# Designing a minibinder for a Pseudomonas DUF3885 domain-containing protein

Target sequence: MRFELSETGGMIEQFLTAIRKSITICGDIFQGDASFVACLRIHSGRNRFAHRSTLRALKSAGIDTPSALCIWSEEIDNEEWFSEEEPEYWVNVAFEASAARIQALLWCALAKDFADIQPRANCAVYLFNLHKRVMVFPYDDRGMDVVGTNTELLSQLYQRHHAWLLDHDRAAMEASFGTHNR

Starting binder: MTLKTLRELMEEYGMPPVDDKAEARKKLRLFFLAELALDAIENGGISEETMDEYFEKYDALADDDDDDD

This is the structural model for those sequences.
Amino acid sequence: MRFELSETGGMIEQFLTAIRKSITICGDIFQGDASFVACLRIHSGRNRFAHRSTLRALKSAGIDTPSALCIWSEEIDNEEWFSEEEPEYWVNVAFEASAARIQALLWCALAKDFADIQPRANCAVYLFNLHKRVMVFPYDDRGMDVVGTNTELLSQLYQRHHAWLLDHDRAAMEASFGTHNR
Amino acid sequence: MTLKTLRELMEEYGMPPVDDKAEARKKLRLFFLAELALDAIENGGISEETMDEYFEKYDALADDDDDDD
């Protein structure tokens, strides 16, 4: 399901609305959990080490990545018949994060769309709840994806926050969850 | 699973090698959880079958109490 975060207003209002909604939804998802898996996806371009500046920005925001992190790179698929150009890379960083860090991670994920909001990190942020089998992706200030196989939790999120669903997703979710509550 | 096999698998997925078997398992387990999340988000959902495939790989890397390597 896809939630609408920011909508209209000035830059500060849009950002604060996005933060408030994302914290509320993630508070419901991660309730009672001490930790979760975070994955950062960083566009490093042709420099595979450009991700280091992003990790430094996260540290300045209070997000220390543990030594047990997993890091891997993948070439960006830029297939052409004459693909002699230098490859560009995604760098992915996965780690176990304390639930106390959710707000800081959401801040960094959403601030990247606002030039004057700090701290920010130029990366995609994915949150995975292993026990509840739900994945969360605040993809920009306008929206956040929540997917998984936990039908009960997804139904609860629909009932609590259906007003924040995008119009298309609200209709699809009402067909799936809305009728059994009547 | 030996450290050599774990390091070969890590290299296949583009991870830096490590010299410790427990560290290799922990990093590969994180990798499979992250790939699960990335796959599910990219496709706008995930089937129970695909979820179970990822968890099979994740569970296969659990610590082995009798592992002497």

All structures and binding outcomes here come from prediction; none has been measured.

## Trial 1

Q: What does I41->S + F55->Y, in binder helices 2 and 3, do to the starting design?

A: Predicted binding is much weaker, so the start remains the incumbent. Binder I41 nestles against target Y126, M135, F137 and V147; serine hydrogen-bonds to Y126 but loses M135 and V147. Binder Y55 adds contact with target F128 and a hydrogen bond to the L130 backbone. The lost hydrophobic packing may outweigh those gains.

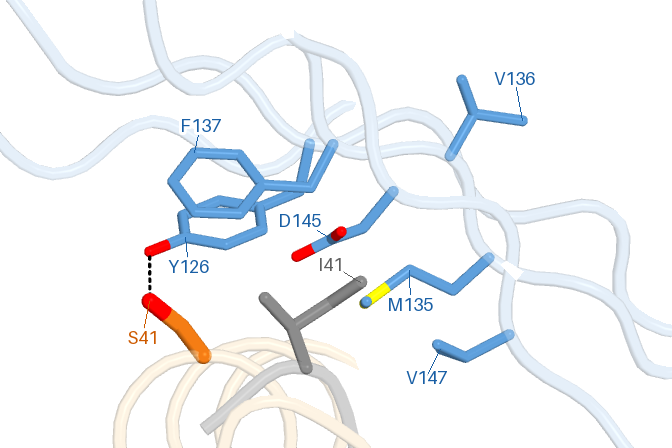
I41->S near target Y126, M135 and F137, with the old side chain gray, the new one orange and target residues blue. Each close-up shows one of several predicted models, with close polar atoms joined by dashes; the description keeps to bonds found in a majority of the models.

## Trial 2

Q: How does G14->F, in a binder loop, fare?

A: The calculation strongly disfavors it. Glycine only grazes target I71, W72 and S73, and with phenylalanine the binder cannot be placed reliably. The loop may need glycine's flexibility or small size.

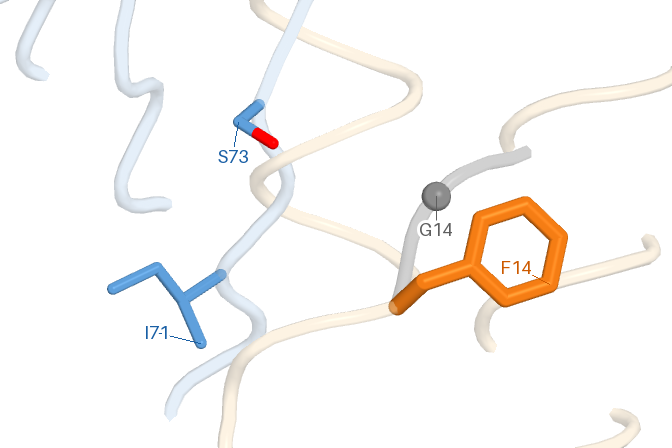
G14->F laid onto the earlier pose, beside target I71 and S73.

## Trial 3

Q: What about A40->D in helix 2?

A: It is expected to reduce affinity sharply. Alanine lightly touches target M135 and V147, whereas the aspartate variant has no dependable pose. A charge beside these nonpolar residues may shed water without finding a partner.

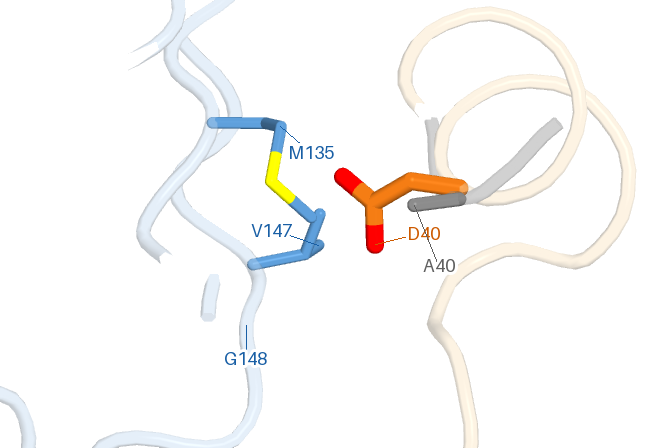
A40->D overlaid on the earlier pose, with target M135, V147 and G148.

## Trial 4

Q: What follows from two aromatic substitutions, G14->Y + I41->F?

A: Predicted binding is far weaker. No convincing complex emerges to show what replaces glycine's light touch on target S73 or isoleucine's packing around F137. Trial 2 casts suspicion on a ring at binder position 14, but either substitution could contribute.

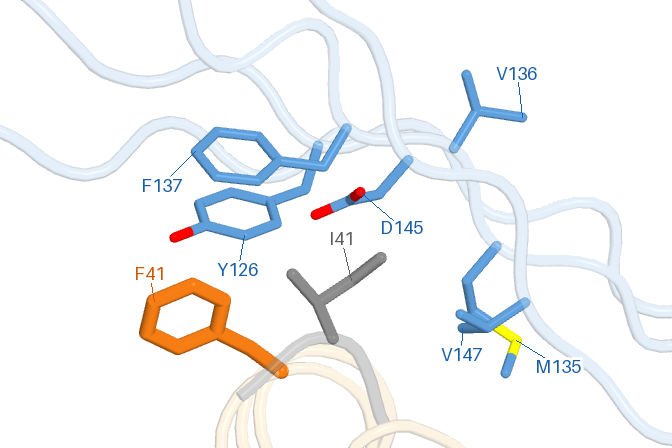
I41->F laid onto the earlier pose, among target Y126, M135, F137 and V147.

## Trial 5

Q: How does L36->A + F55->Y, in helices 2 and 3, compare?

A: Predicted binding is stronger, and this becomes the incumbent. Binder L36 lay against target F128 and M135, while alanine just brushes M135. Binder Y55 keeps phenylalanine's contacts with target L130 and R133, adds F128, and hydrogen-bonds to the L130 backbone. The added hydroxyl is a plausible benefit, though neither substitution is tested alone.

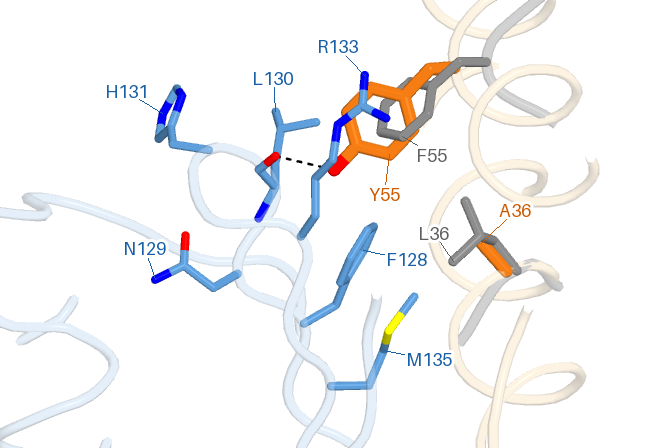
L36->A + F55->Y beside target F128, L130, R133 and M135.

## Trial 6

Q: With A36 and Y55 carried forward, what does I41->S do alone?

A: It is strongly disfavored by the calculation. Isoleucine's packing against target Y126, M135, F137 and V147 gives way to an uncertain pose. A small polar side chain apparently cannot cover this hydrophobic patch, which supports the reading of trial 1.

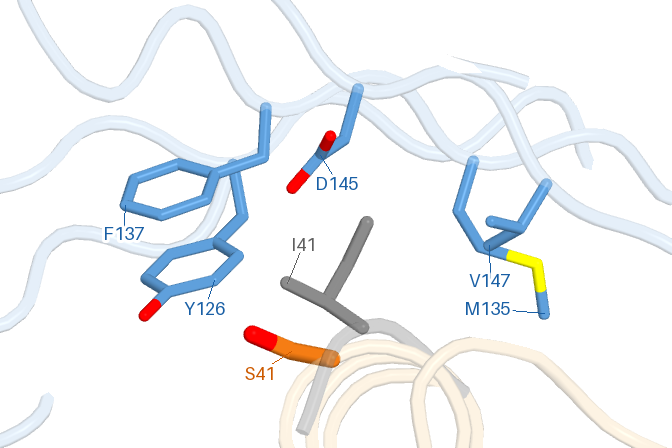
I41->S overlaid on the earlier pose, facing target Y126, M135, F137 and V147.

## Trial 7

Q: What happens with F31->L + A37->T, both in helix 2?

A: The pair is expected to reduce affinity greatly, and the binder sits differently. Its residue 31 leaves target W72 for M135, while its residue 37 keeps target F128 but loses M135. Losing the aromatic pairing, adding a branched side chain, or both may unsettle the helix.

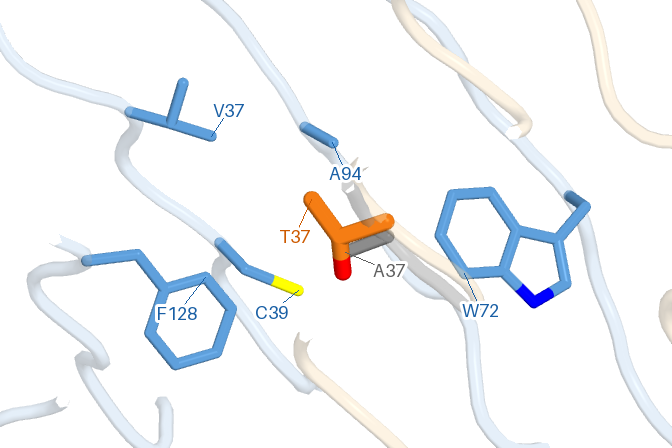
A37->T near target C39, W72 and F128, with the old binder laid onto the new pose.

## Trial 8

Q: And E35->D + A37->P, in the same helix?

A: Predicted binding is much weaker, with no trustworthy pose. Binder E35 lay near the like charge of target E74, and aspartate keeps that charge. Proline replaces an alanine resting on target F128 and M135 and tends to break helices, making it the likelier cause, though unproven.

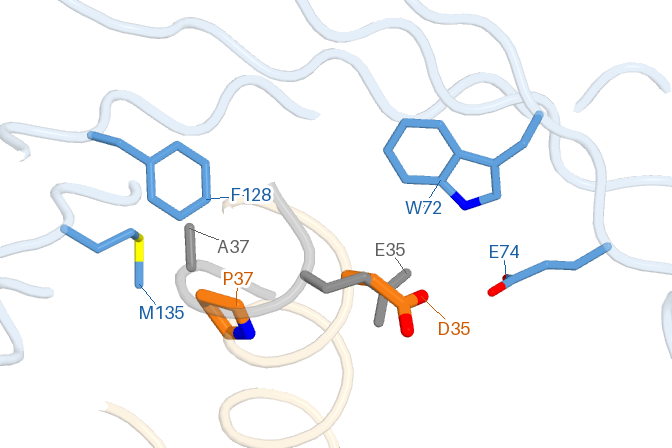
E35->D + A37->P with target W72, E74, F128 and M135.

## Trial 9

Q: What does Y55->W do in helix 3?

A: The calculation disfavors it heavily. Tyrosine touched target F128, L130 and R133 and bonded to the L130 backbone; with tryptophan, the binder's placement is uncertain. The larger ring lacks the hydroxyl and may not fit the same space.

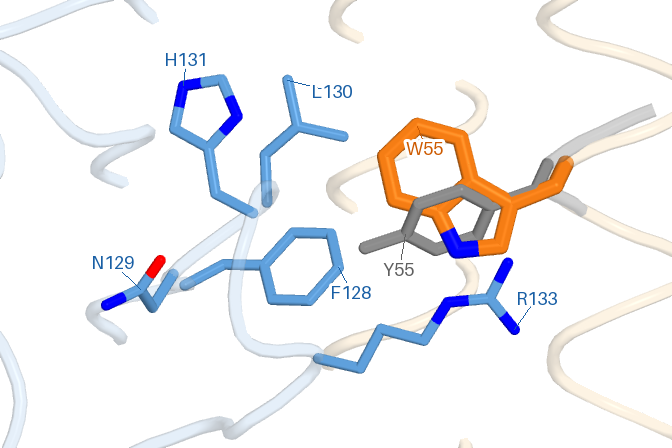
Y55->W laid onto the earlier pose, beside target F128, L130 and R133.

## Trial 10

Q: How about G45->E, in the loop between helices 2 and 3?

A: Predicted binding is essentially unchanged, and the incumbent stays. Glycine and glutamate both merely skim target V147, so the added charge probably remains in water.

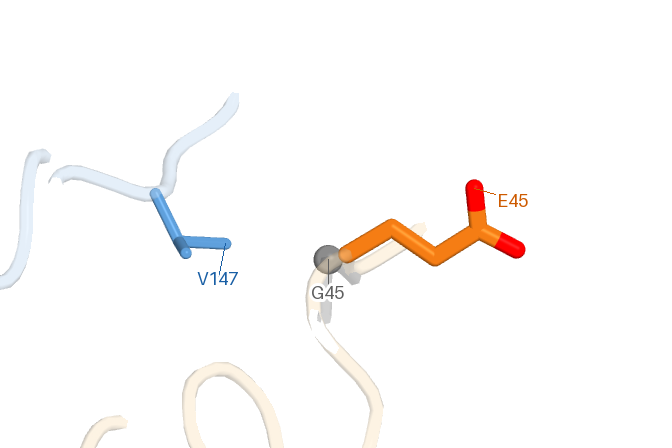
G45->E next to target V147.

## Trial 11

Q: What comes of K27->M + I41->M in helix 2?

A: A large loss of affinity is expected, and the binder adopts another pose. Its residue 27 moves from target L69 and C70 to V147, while its residue 41 leaves the target's Y126 patch for one including V37, C70 and F95. The two roughly trade sides of the site, obscuring their separate effects.

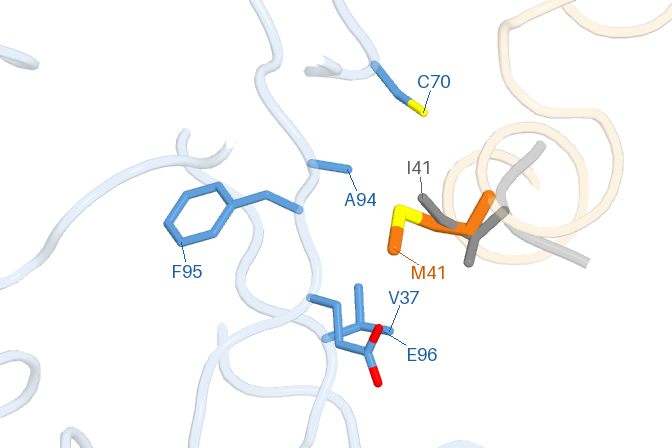
I41->M near target V37, C70 and F95, with the old binder laid onto the new pose.

## Trial 12

Q: Where does G14->M + A37->K lead?

A: To far weaker predicted binding, without a reliable pose. Long side chains replace a glycine beside target S73 and an alanine against target F128 and M135. Either could crowd the interface, and lysine also brings charge to a nonpolar surface.

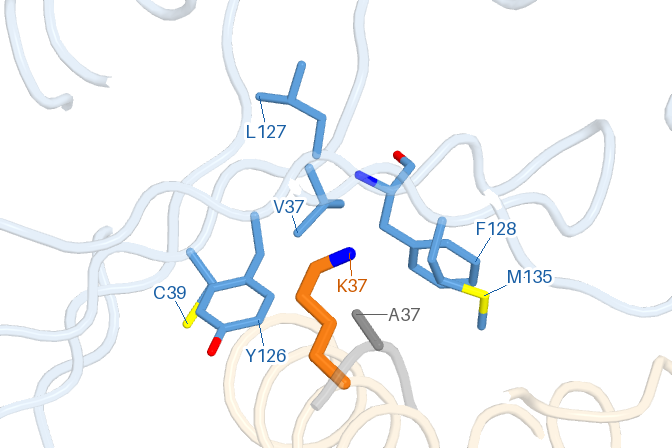
A37->K overlaid on the earlier pose, among target Y126, F128 and M135.

## Trial 13

Q: What does I41->M do by itself?

A: Predicted binding is weaker. Methionine keeps isoleucine's target partners and adds V136, but binder A37 loses target F128 and binder L30 loses target L69, alongside gains elsewhere. The contacts give no clear explanation; perhaps the stiffer, branched isoleucine fits better.

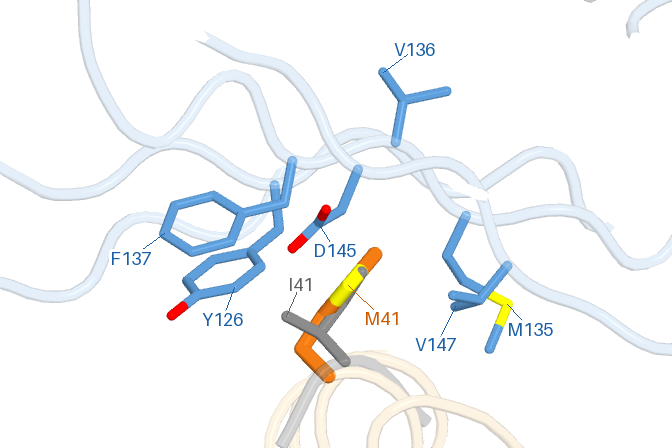
I41->M among target Y126, M135, V136, F137 and V147.

## Trial 14

Q: How does E48->M in helix 3 turn out?

A: It is expected to reduce affinity severely, and the pose becomes uncertain. The incumbent's glutamate touches target T149, and in the starting design it also formed a salt bridge with target R133. This polar spot may want a carboxylate.

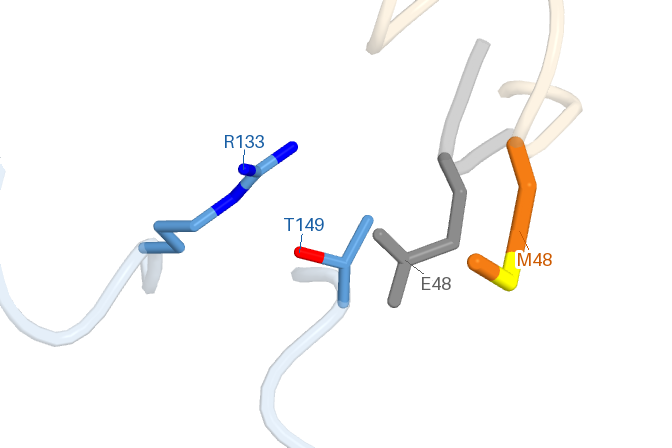
E48->M beside target R133 and T149.

## Trial 15

Q: What is the effect of F31->H + I41->V?

A: The pair is strongly disfavored by the calculation, which finds no convincing pose. Histidine is more polar than the phenylalanine that met target W72, and valine offers the target's Y126 patch one carbon fewer than isoleucine. Either could erode hydrophobic packing.

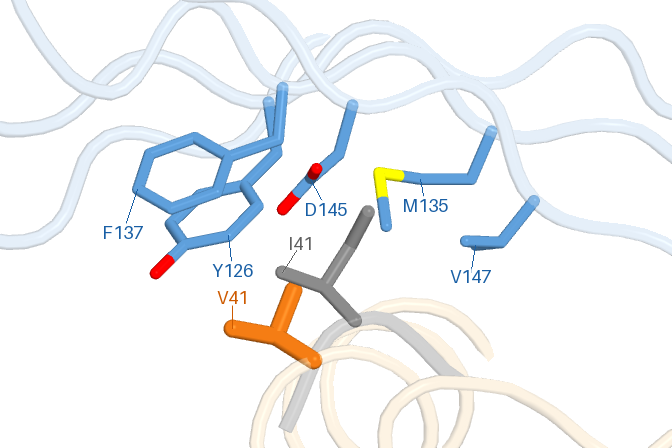
I41->V facing target Y126, M135, F137 and V147.

## Trial 16

Q: What is the effect of A37->G in helix 2?

A: It is expected to enhance affinity and joins the incumbent. Alanine pressed against target F128 and M135, which glycine scarcely reaches. Some nearby packing is lost, but binder G14 and K27 gain hydrogen bonds to the backbones of target S73 and L69, and binder M15 meets target W72. Although glycine usually destabilizes helices, removing the methyl group may let the binder settle better.

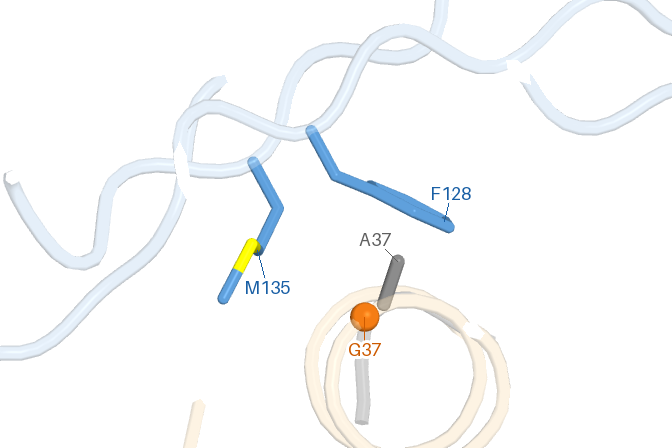
A37->G beside target F128 and M135.

## Trial 17

Q: With G37 in place, how does I41->F + Y55->D fare?

A: Predicted binding is weaker. Phenylalanine keeps isoleucine's contacts and adds target F128 and D145. Aspartate forms a salt bridge with target R133 but gives up tyrosine's packing there and its hydrogen bond to L130. That exchange may be costly, or the ring at binder position 41 may fit poorly despite touching more.

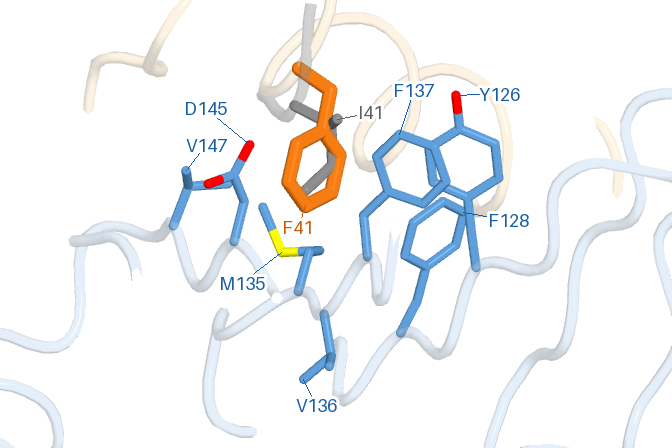
I41->F among target Y126, F128, M135, F137 and D145.

## Trial 18

Q: What does G14->D + G37->L bring?

A: Much weaker predicted binding. Aspartate gains a salt bridge with target R48 but loses the backbone hydrogen bond to S73. Leucine reaches target Y126, L127, F128 and M135, while its binder neighbor L38 loses target W72 and F128. The extra bulk may prop the helix away, though the two effects cannot be separated.

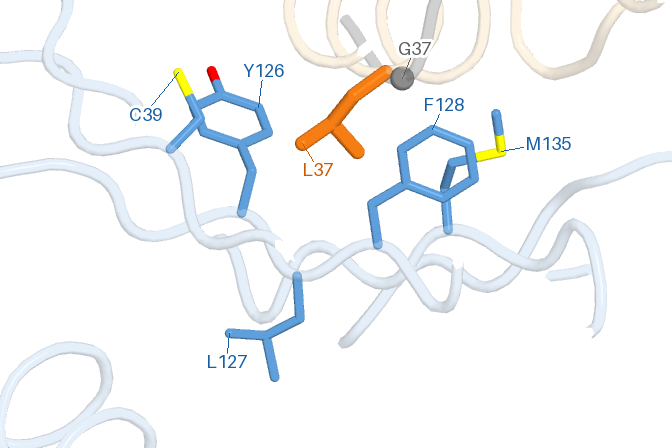
G37->L against target Y126, L127, F128 and M135.

## The final design and what the target wants

The best design comes from trial 16 and carries L36->A + A37->G + F55->Y. Its modelled interface is confident, and its predicted binding is far stronger than the start's.

Final binder: MTLKTLRELMEEYGMPPVDDKAEARKKLRLFFLAEAGLDAIENGGISEETMDEYYEKYDALADDDDDDD

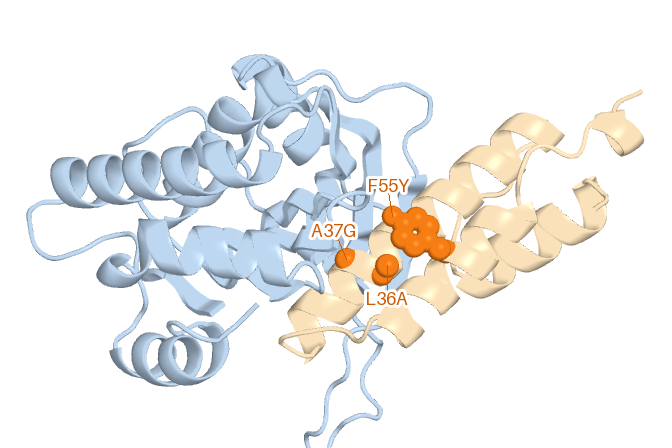
The final complex, with the target pale blue, the binder pale orange and side chains that differ from the start as orange spheres.

The predictions favor a hydrophobic helix lying across the target's strands. Binder L30, F31, A34 and L38 cover the surface around target C70, W72 and F128, though none is varied alone. Binder I41 covers target Y126, M135, F137 and V147, where isoleucine is preferred to methionine and strongly preferred to serine.

Small residues matter too. Glycine is favored over alanine at binder position 37, and every variant with a larger residue there, or with G14 replaced, is disfavored, although most carry a second substitution. At the polar edge, the favored design has binder Y55 bonding to the target's L130 backbone and acidic E48 and D52 pairing with target R133.

The predictions argue against bulk at binder positions 14 and 37, aspartate at 40, methionine at 48 and tryptophan at 55. They appear to reward the fit of the whole binder more than extra contacts from any one side chain.